# Shaping a minibinder against a GreA/GreB family elongation factor

The starting design was an 84-residue helical minibinder, and the modelling could not place it on its target with any confidence. That target was a GreA/GreB family elongation factor from Aeromonas.

Target sequence: MPEIYLTKNGLLKLQRELKKLQDEIRECNREIGKTVSLDNDLRENPEFLALRTKVEYELPAKISLLSGILNNHVLVETTDHILSNECEFIGVGNAVFLEDDAGNERLVHILGFGESNPERAIASFDTPLAKALLDREIGDAVILPYQGKSVTYEVVAISRSPYLQ

Starting binder: MHYEPASRESLEAVKALARKMLSELQRILVEYSPSMSAEETRFLIKAARALNRIAKSDDPEDDEESIEELVGFVYEELERLENN

Folding the sequences together gives this model.
């Protein structure tokens, strides 16, 4: 598999999410334990069955995924691309300033796994938007989706994203 | 064929200045474009394209005086934005 990237901020967020999931599974297990010891007829209760599904399948699946990423990732801030402050081509950790034919501007930050945030113009490295931009240079024309249609942009500027620590 | 040799030291100095200014200008566009007017942003985009062309060109059309004027104007605009 290709490497999974996380920023320092993304790493902290993912660690907090993992802790929340671990706390949630413990709480659900306590509720199941109390209910089973008091009333066997609750085995047909939809709310009780939903708790069991959550504890046995949904939460463990999420915990396994996040734990795997935490144990096997590349920290964006420590990559050669970022440490050398490379700004001649687009890599993970760059902010990209774009302009279309009409002079409309677009800013895109390419960051790590699970860090996409359209309101802050952040795209995770593994999204189609980021893949269309990666390895492009200043002056390149790229076609990106915007509001349901394809728009042609020129890469005007590449810089270290201010979202990096 | 009749090429008058341009000073390589002067040309390389101009290109180095253009690269340095381009780096600062790219950072400014990324960090401050949401707080700049459309006119200011348009100017800086235009300047970035011109500086990139100069930084990558061996073209004898590169005019050191015109580039220095562009750089000076960009610095004045950046200083104005930082003081607001």
């Amino acid at each position: 598999m290709p490497e999974i990237y996380l920023t320092k901020n993304g790493l902290l967020k993912l660690q907090r999410e993992l802790k929340k999931l671990q706390d949630e599974i413990r709480e659900c297990n306590r509720e199941i334990g109390k209910t089973v010891s008091l009333d066997n007829d609750l085995r047909e209760n939809p709310e009780f069955l939903a708790l069991r599904t959550k504890v046995e399948y949904e939460l463990p699946a999420k915990i396994s995924l996040l734990s795997g990423i935490l144990n096997n990732h590349v920290l964006v801030e420590t990559t050669d691309h970022i440490l050398s402050n490379e700004c001649e081509f687009i890599g993970v950790g760059n902010a990209v300033f774009l302009e279309d034919d009409a002079g409309n501007e677009r800013l895109v930050h390419i960051l790590g796994f699970g860090e996409s945030n359209p309101e802050r113009a952040i795209a995770s490295f593994d999204t189609p938007l980021a893949k269309a931009l990666l390895d492009r240079e200043i002056g390149d024309a790229v076609i990106l989706p915007y509001q349901g249609k394809s728009v042609t942009y020129e890469v005007v500027a590449i810089s270290r994203s201010p979202y990096l620590q | 064929m009749h090429y008058e040799p341009a000073s390589r030291e002067s040309l390389e100095a101009v290109k180095a200045l253009a690269r340095k200014m381009l780096s600062e200008l790219q950072r400014i566009l990324v960090e401050y474009s949401p707080s700049m007017s459309a006119e200011e942003t348009r100017f800086l985009i235009k300047a970035a394209r011109a500086l990139n062309r100069i930084a990558k060109s061996d073209d004898p059309e590169d005019d050191e005086e015109s580039i220095e004027e562009l750089v000076g104007f960009v610095y004045e605009e950046l200083e104005r934005l930082e003081n607001n």

The structures and binding outcomes here are all predictions, with no experimental measurements behind them. Each variant was made from, and compared with, the best design so far, called the template. Mutations always refer to the binder.

## Along the binder's first two helices

With L29E in helix 1 and I45L and R49F in helix 2, predicted binding was weaker than for the template. Neither design had a dependable placement, so no contacts explained the drop.

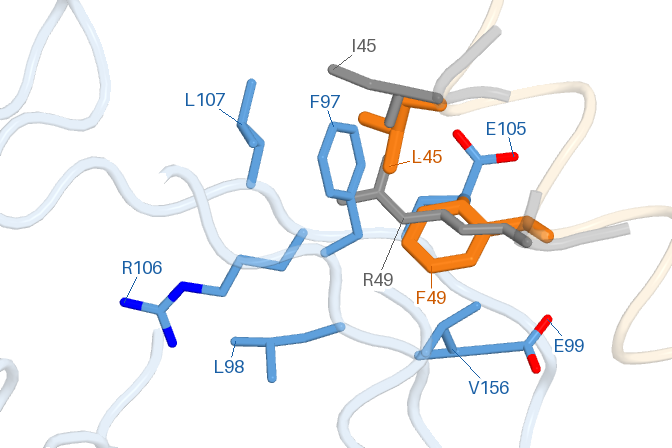
I45L and R49F near target F97, E99, E105 and V156, with the old binder laid onto the new pose, old side chains in gray, new ones in orange and target residues in blue. Throughout, dashed lines are the polar contacts of just the one model drawn; the text counts only contacts that most of the models share.

The S33I mutant showed diminished binding in the model. A small polar side chain on helix 1 became a branched hydrophobic one, but the complex remained too uncertain to interpret.

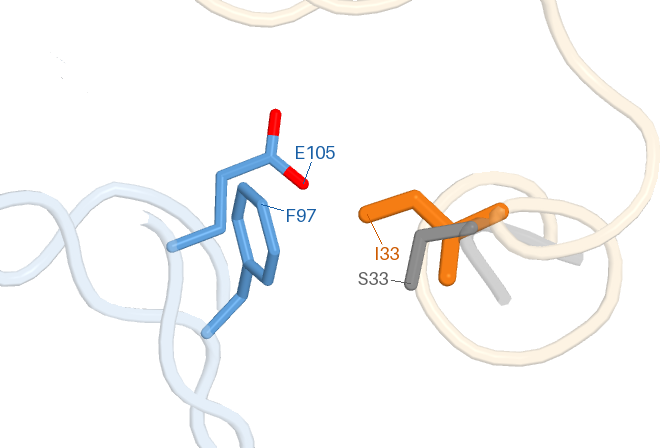
S33I with target F97 and E105.

T41Y with R42L gave what was likely a poorer binder than the template. Helix 2 lost a positive charge and gained hydrophobic surface without finding a definite site.

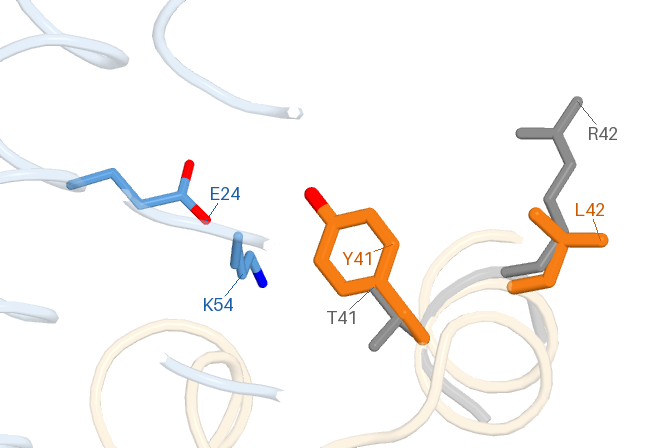
T41Y and R42L with target E24 and K54, the old binder laid onto the new pose.

In terms of predicted binding, S7D, L11E and I45K together left the binder on par with the template. They added charges to the opening loop, helix 1 and helix 2, respectively. Placement stayed unresolved, and the template was retained.

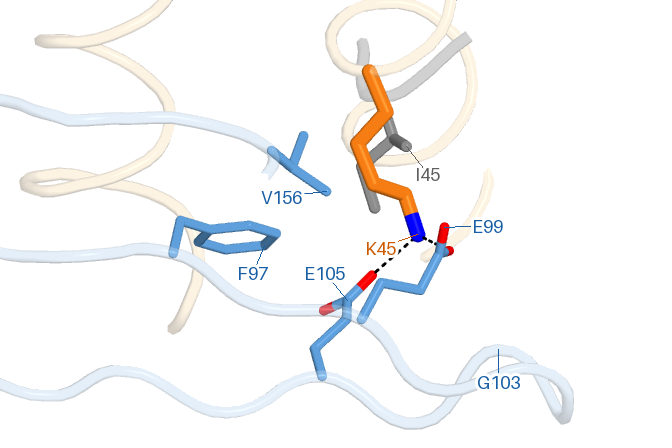
I45K with target F97, E99, E105 and V156.

With R27K and R42N in place, computed binding was weaker. The helix 1 mutation kept a positive charge and the helix 2 mutation removed one, but neither could be tied to a reliable contact.

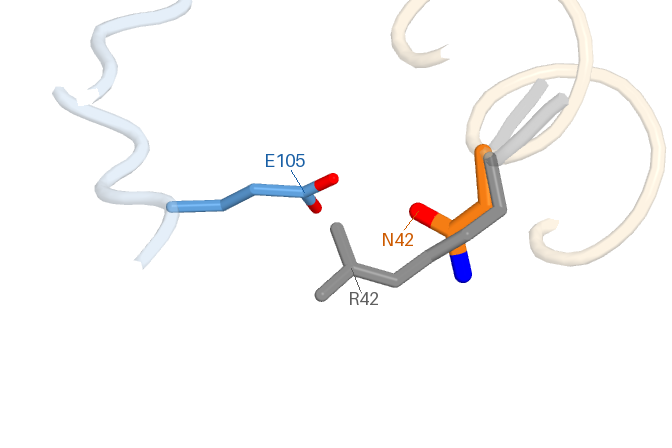
R42N with target E105, the old binder laid onto the new pose.

The Q26E mutant also had diminished predicted binding. This helix 1 mutation exchanged an amide for an acid of similar size, so charge may have mattered, though no trustworthy pose showed how.

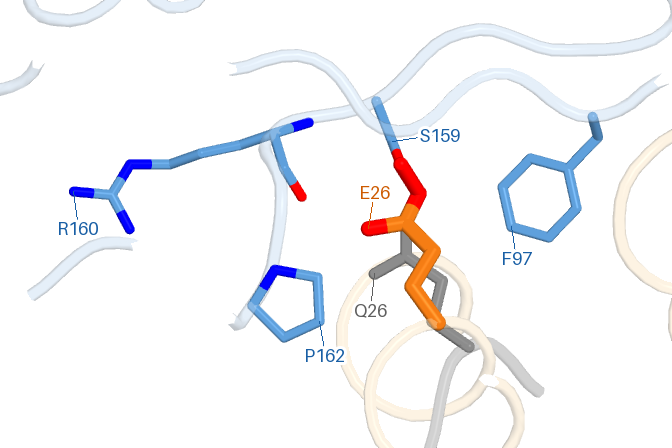
Q26E with target F97, S159, R160 and P162, the old binder laid onto the new pose.

S33Y with R49G likely made a poorer binder. Helix 1 gained an aromatic ring and helix 2 a glycine, which generally destabilizes helices. With docking still uncertain, the cause remained open.

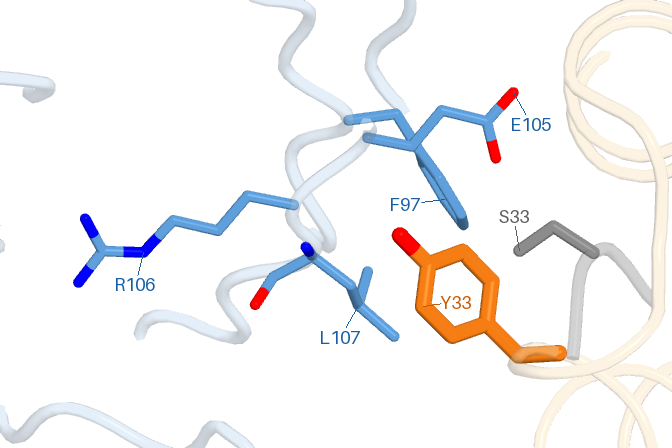
S33Y with target F97, E105, R106 and L107.

R27S and R49Y were predicted to make the binder inferior to the template. Helices 1 and 2 each lost an arginine, and again there was no credible interface to examine. The starting design remained the template.

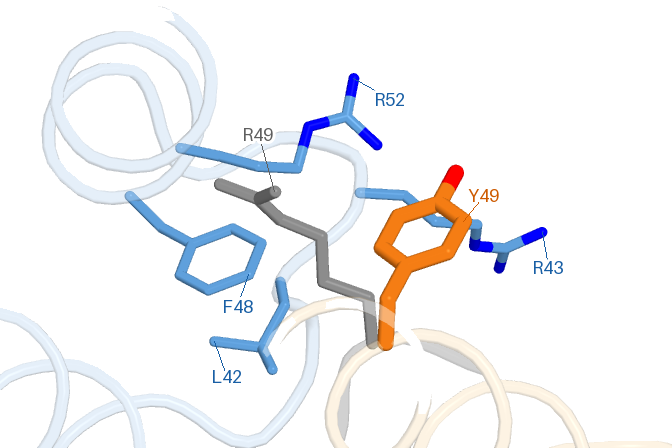
R49Y with target L42, R43, F48 and R52, the old binder laid onto the new pose.

## The binder's helices and the target's strands

With I45A in place, predicted binding was stronger, and this variant became the template. The binder now had a defined position, with A45 on helix 2 grazing F97, E99 and V156 on the target's strands. Removing a branched side chain may have let the helix settle there, but such light contacts did not fully explain the gain.

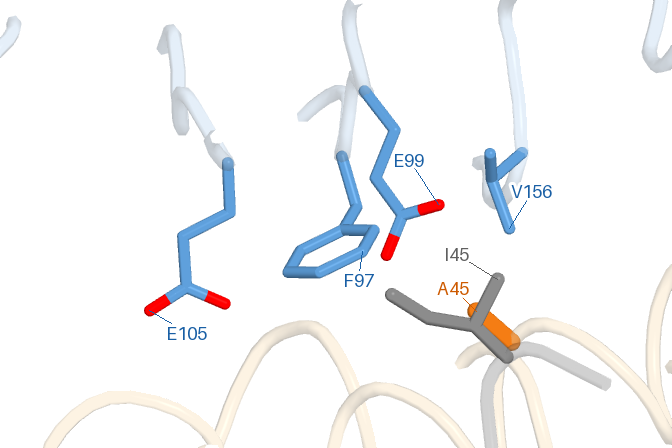
I45A with target F97, E99, E105 and V156.

The triple mutant S10T, V30I and Y75A showed enhanced binding in the model and was carried forward. Position 10 on helix 1 and position 75 on helix 3 made no lasting target contact before or after. On helix 1, V30 had rested against target A95 and S159, and I30 also reached L107, A157 and I158. Its extra carbon plausibly filled this largely hydrophobic patch better, although its contribution was never isolated.

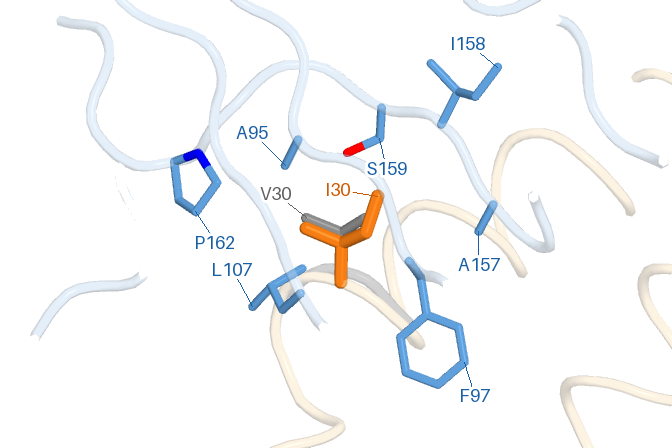
V30I with target A95, F97, L107, A157, I158 and S159.

A48I gave what was likely a better binder, and it joined the template. On helix 2, A48 had only brushed target V156, whereas I48 lightly touched I138 and A157 as well. Elsewhere, binder Q26 lost its packing against target I138, as did L29 against A157 and R49 against E154. Broader hydrophobic coverage may have outweighed those losses, but the contacts alone left that unclear.

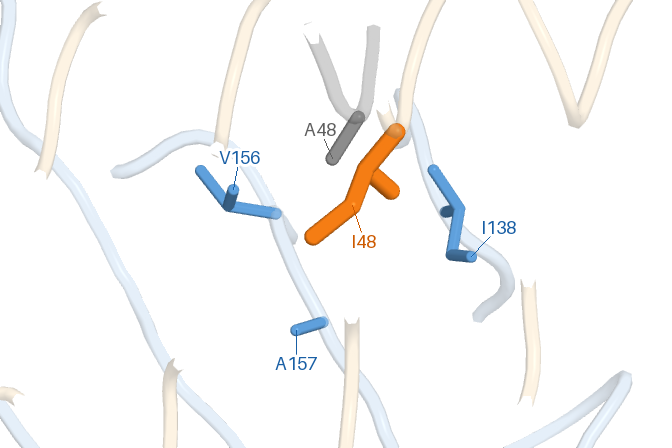
A48I with target I138, V156 and A157.

## Helix 2 and the target's glutamates

For predicted binding, T41R and A45K made the binder superior to the template, and both were kept. T41 had lain against target E105, and R41 added a salt bridge to that contact. Where A45 had skimmed target V156, K45 pressed against V156 and E99 and formed salt bridges with E99 and E105.

These long, basic side chains probably suited the site because their hydrocarbon stems could cover the strands while their tips met the acids. Lysine at 45 had brought no predicted gain earlier, among different mutations, so its value may depend on the rest of the binder.

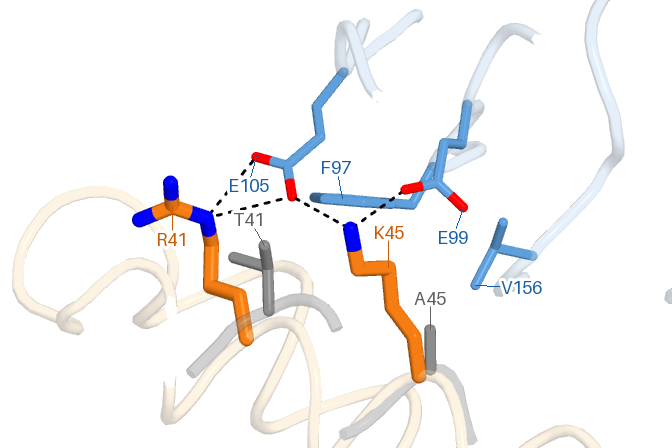
T41R and A45K with target F97, E99, E105 and V156.

With R41Q and K45P in place, modelled binding was weaker, and the template stood. Q41 made only glancing contact with target E105, P45 retained just the packing against V156, and the salt bridges from both positions vanished. This supported a role for positive charge here, although proline may also have strained the helix.

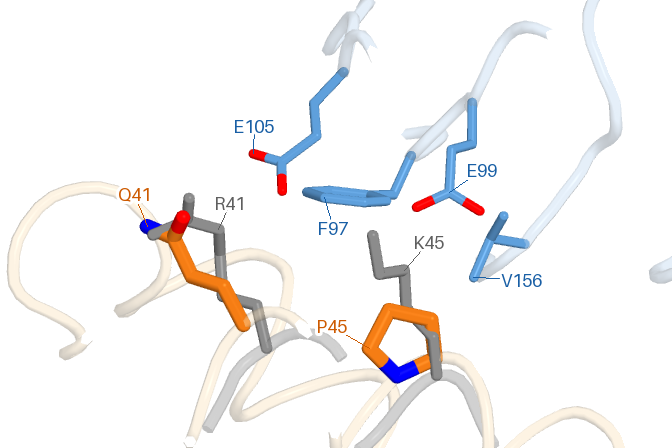
R41Q and K45P with target F97, E99, E105 and V156.

## Helix 1 across the target's strands and loops

The S23D and I30Y mutant showed greatly diminished predicted binding and was discarded. In the template, S23 had grazed target N85, and I30 had nestled among A95, F97, L107, A157, I158 and S159. The variant could no longer be placed reliably. Tyrosine may have been too large for that patch, or aspartate may have been repelled by the acidic loop carrying target E86 and E88.

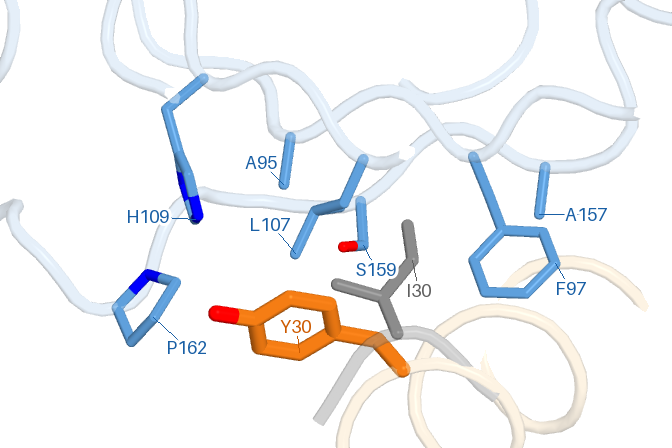
I30Y with target A95, F97, L107, A157 and S159.

L22R with Q26S likely made a better binder, and both were adopted. L22 had just reached target I138, whereas R22 lay against it and formed a salt bridge with E88. In the template's model, Q26 had contacted target I138, A157 and I158 and hydrogen-bonded to the I158 backbone. S26 kept only the A157 contact.

Meanwhile, binder S23 and N52 gained hydrogen bonds to the backbones of target E86 and I138, respectively, and I48 packed more firmly against I138. The smaller serine may have let the helices approach these loops while arginine supplied a complementary charge, but neither mutation was tested alone.

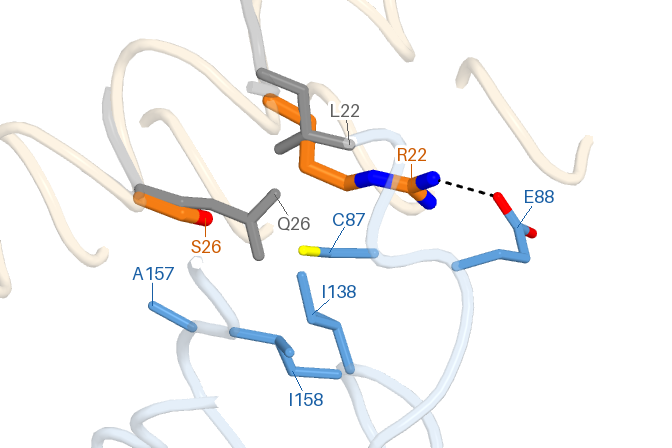
L22R and Q26S with target C87, E88, I138, A157 and I158.

## The whole interface

That variant was the best design overall, with a confidently modelled interface and far better predicted binding than the start. Relative to the start, it carried S10T, L22R, Q26S, V30I, T41R, I45K, A48I and Y75A.

Final binder: MHYEPASRETLEAVKALARKMRSELSRILIEYSPSMSAEERRFLKKAIRALNRIAKSDDPEDDEESIEELVGFVAEELERLENN

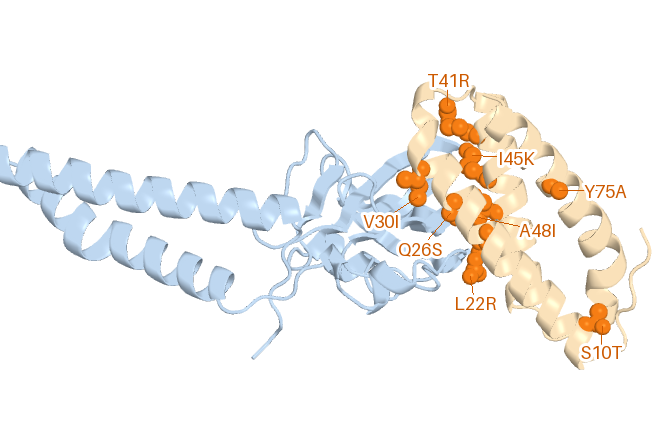
The final complex, with the target in pale blue, the binder in pale orange and side chains that differ from the start as orange spheres.

The predictions favored hydrophobic contacts bordered by positive charges. On binder helix 1, I30 covered the target's strands from A95, F97 and L107 across to A157, I158 and S159, with L29 also against F97. On helix 2, I48 met target I138.

Around these contacts, long basic side chains answered the target's acids: binder R22 paired with E88, R41 with E105, K45 with E99 and E105, R49 with E99 and E154, and K56 with E137. Small serines fitted at 23, bonding to the target's E86 backbone, and at 26, beside A157. Binder N52 and K56 both hydrogen-bonded to the target's I138 backbone.

The predictions disfavored acid at 26, isoleucine at 33, and giving up the charges at 41 and 45 for glutamine and proline. They weighed most heavily against tyrosine at 30 combined with aspartate at 23. Since most mutations came in groups, they best supported the overall pattern: medium-sized aliphatic side chains on the target's hydrophobic surface, and arginine or lysine toward its glutamates.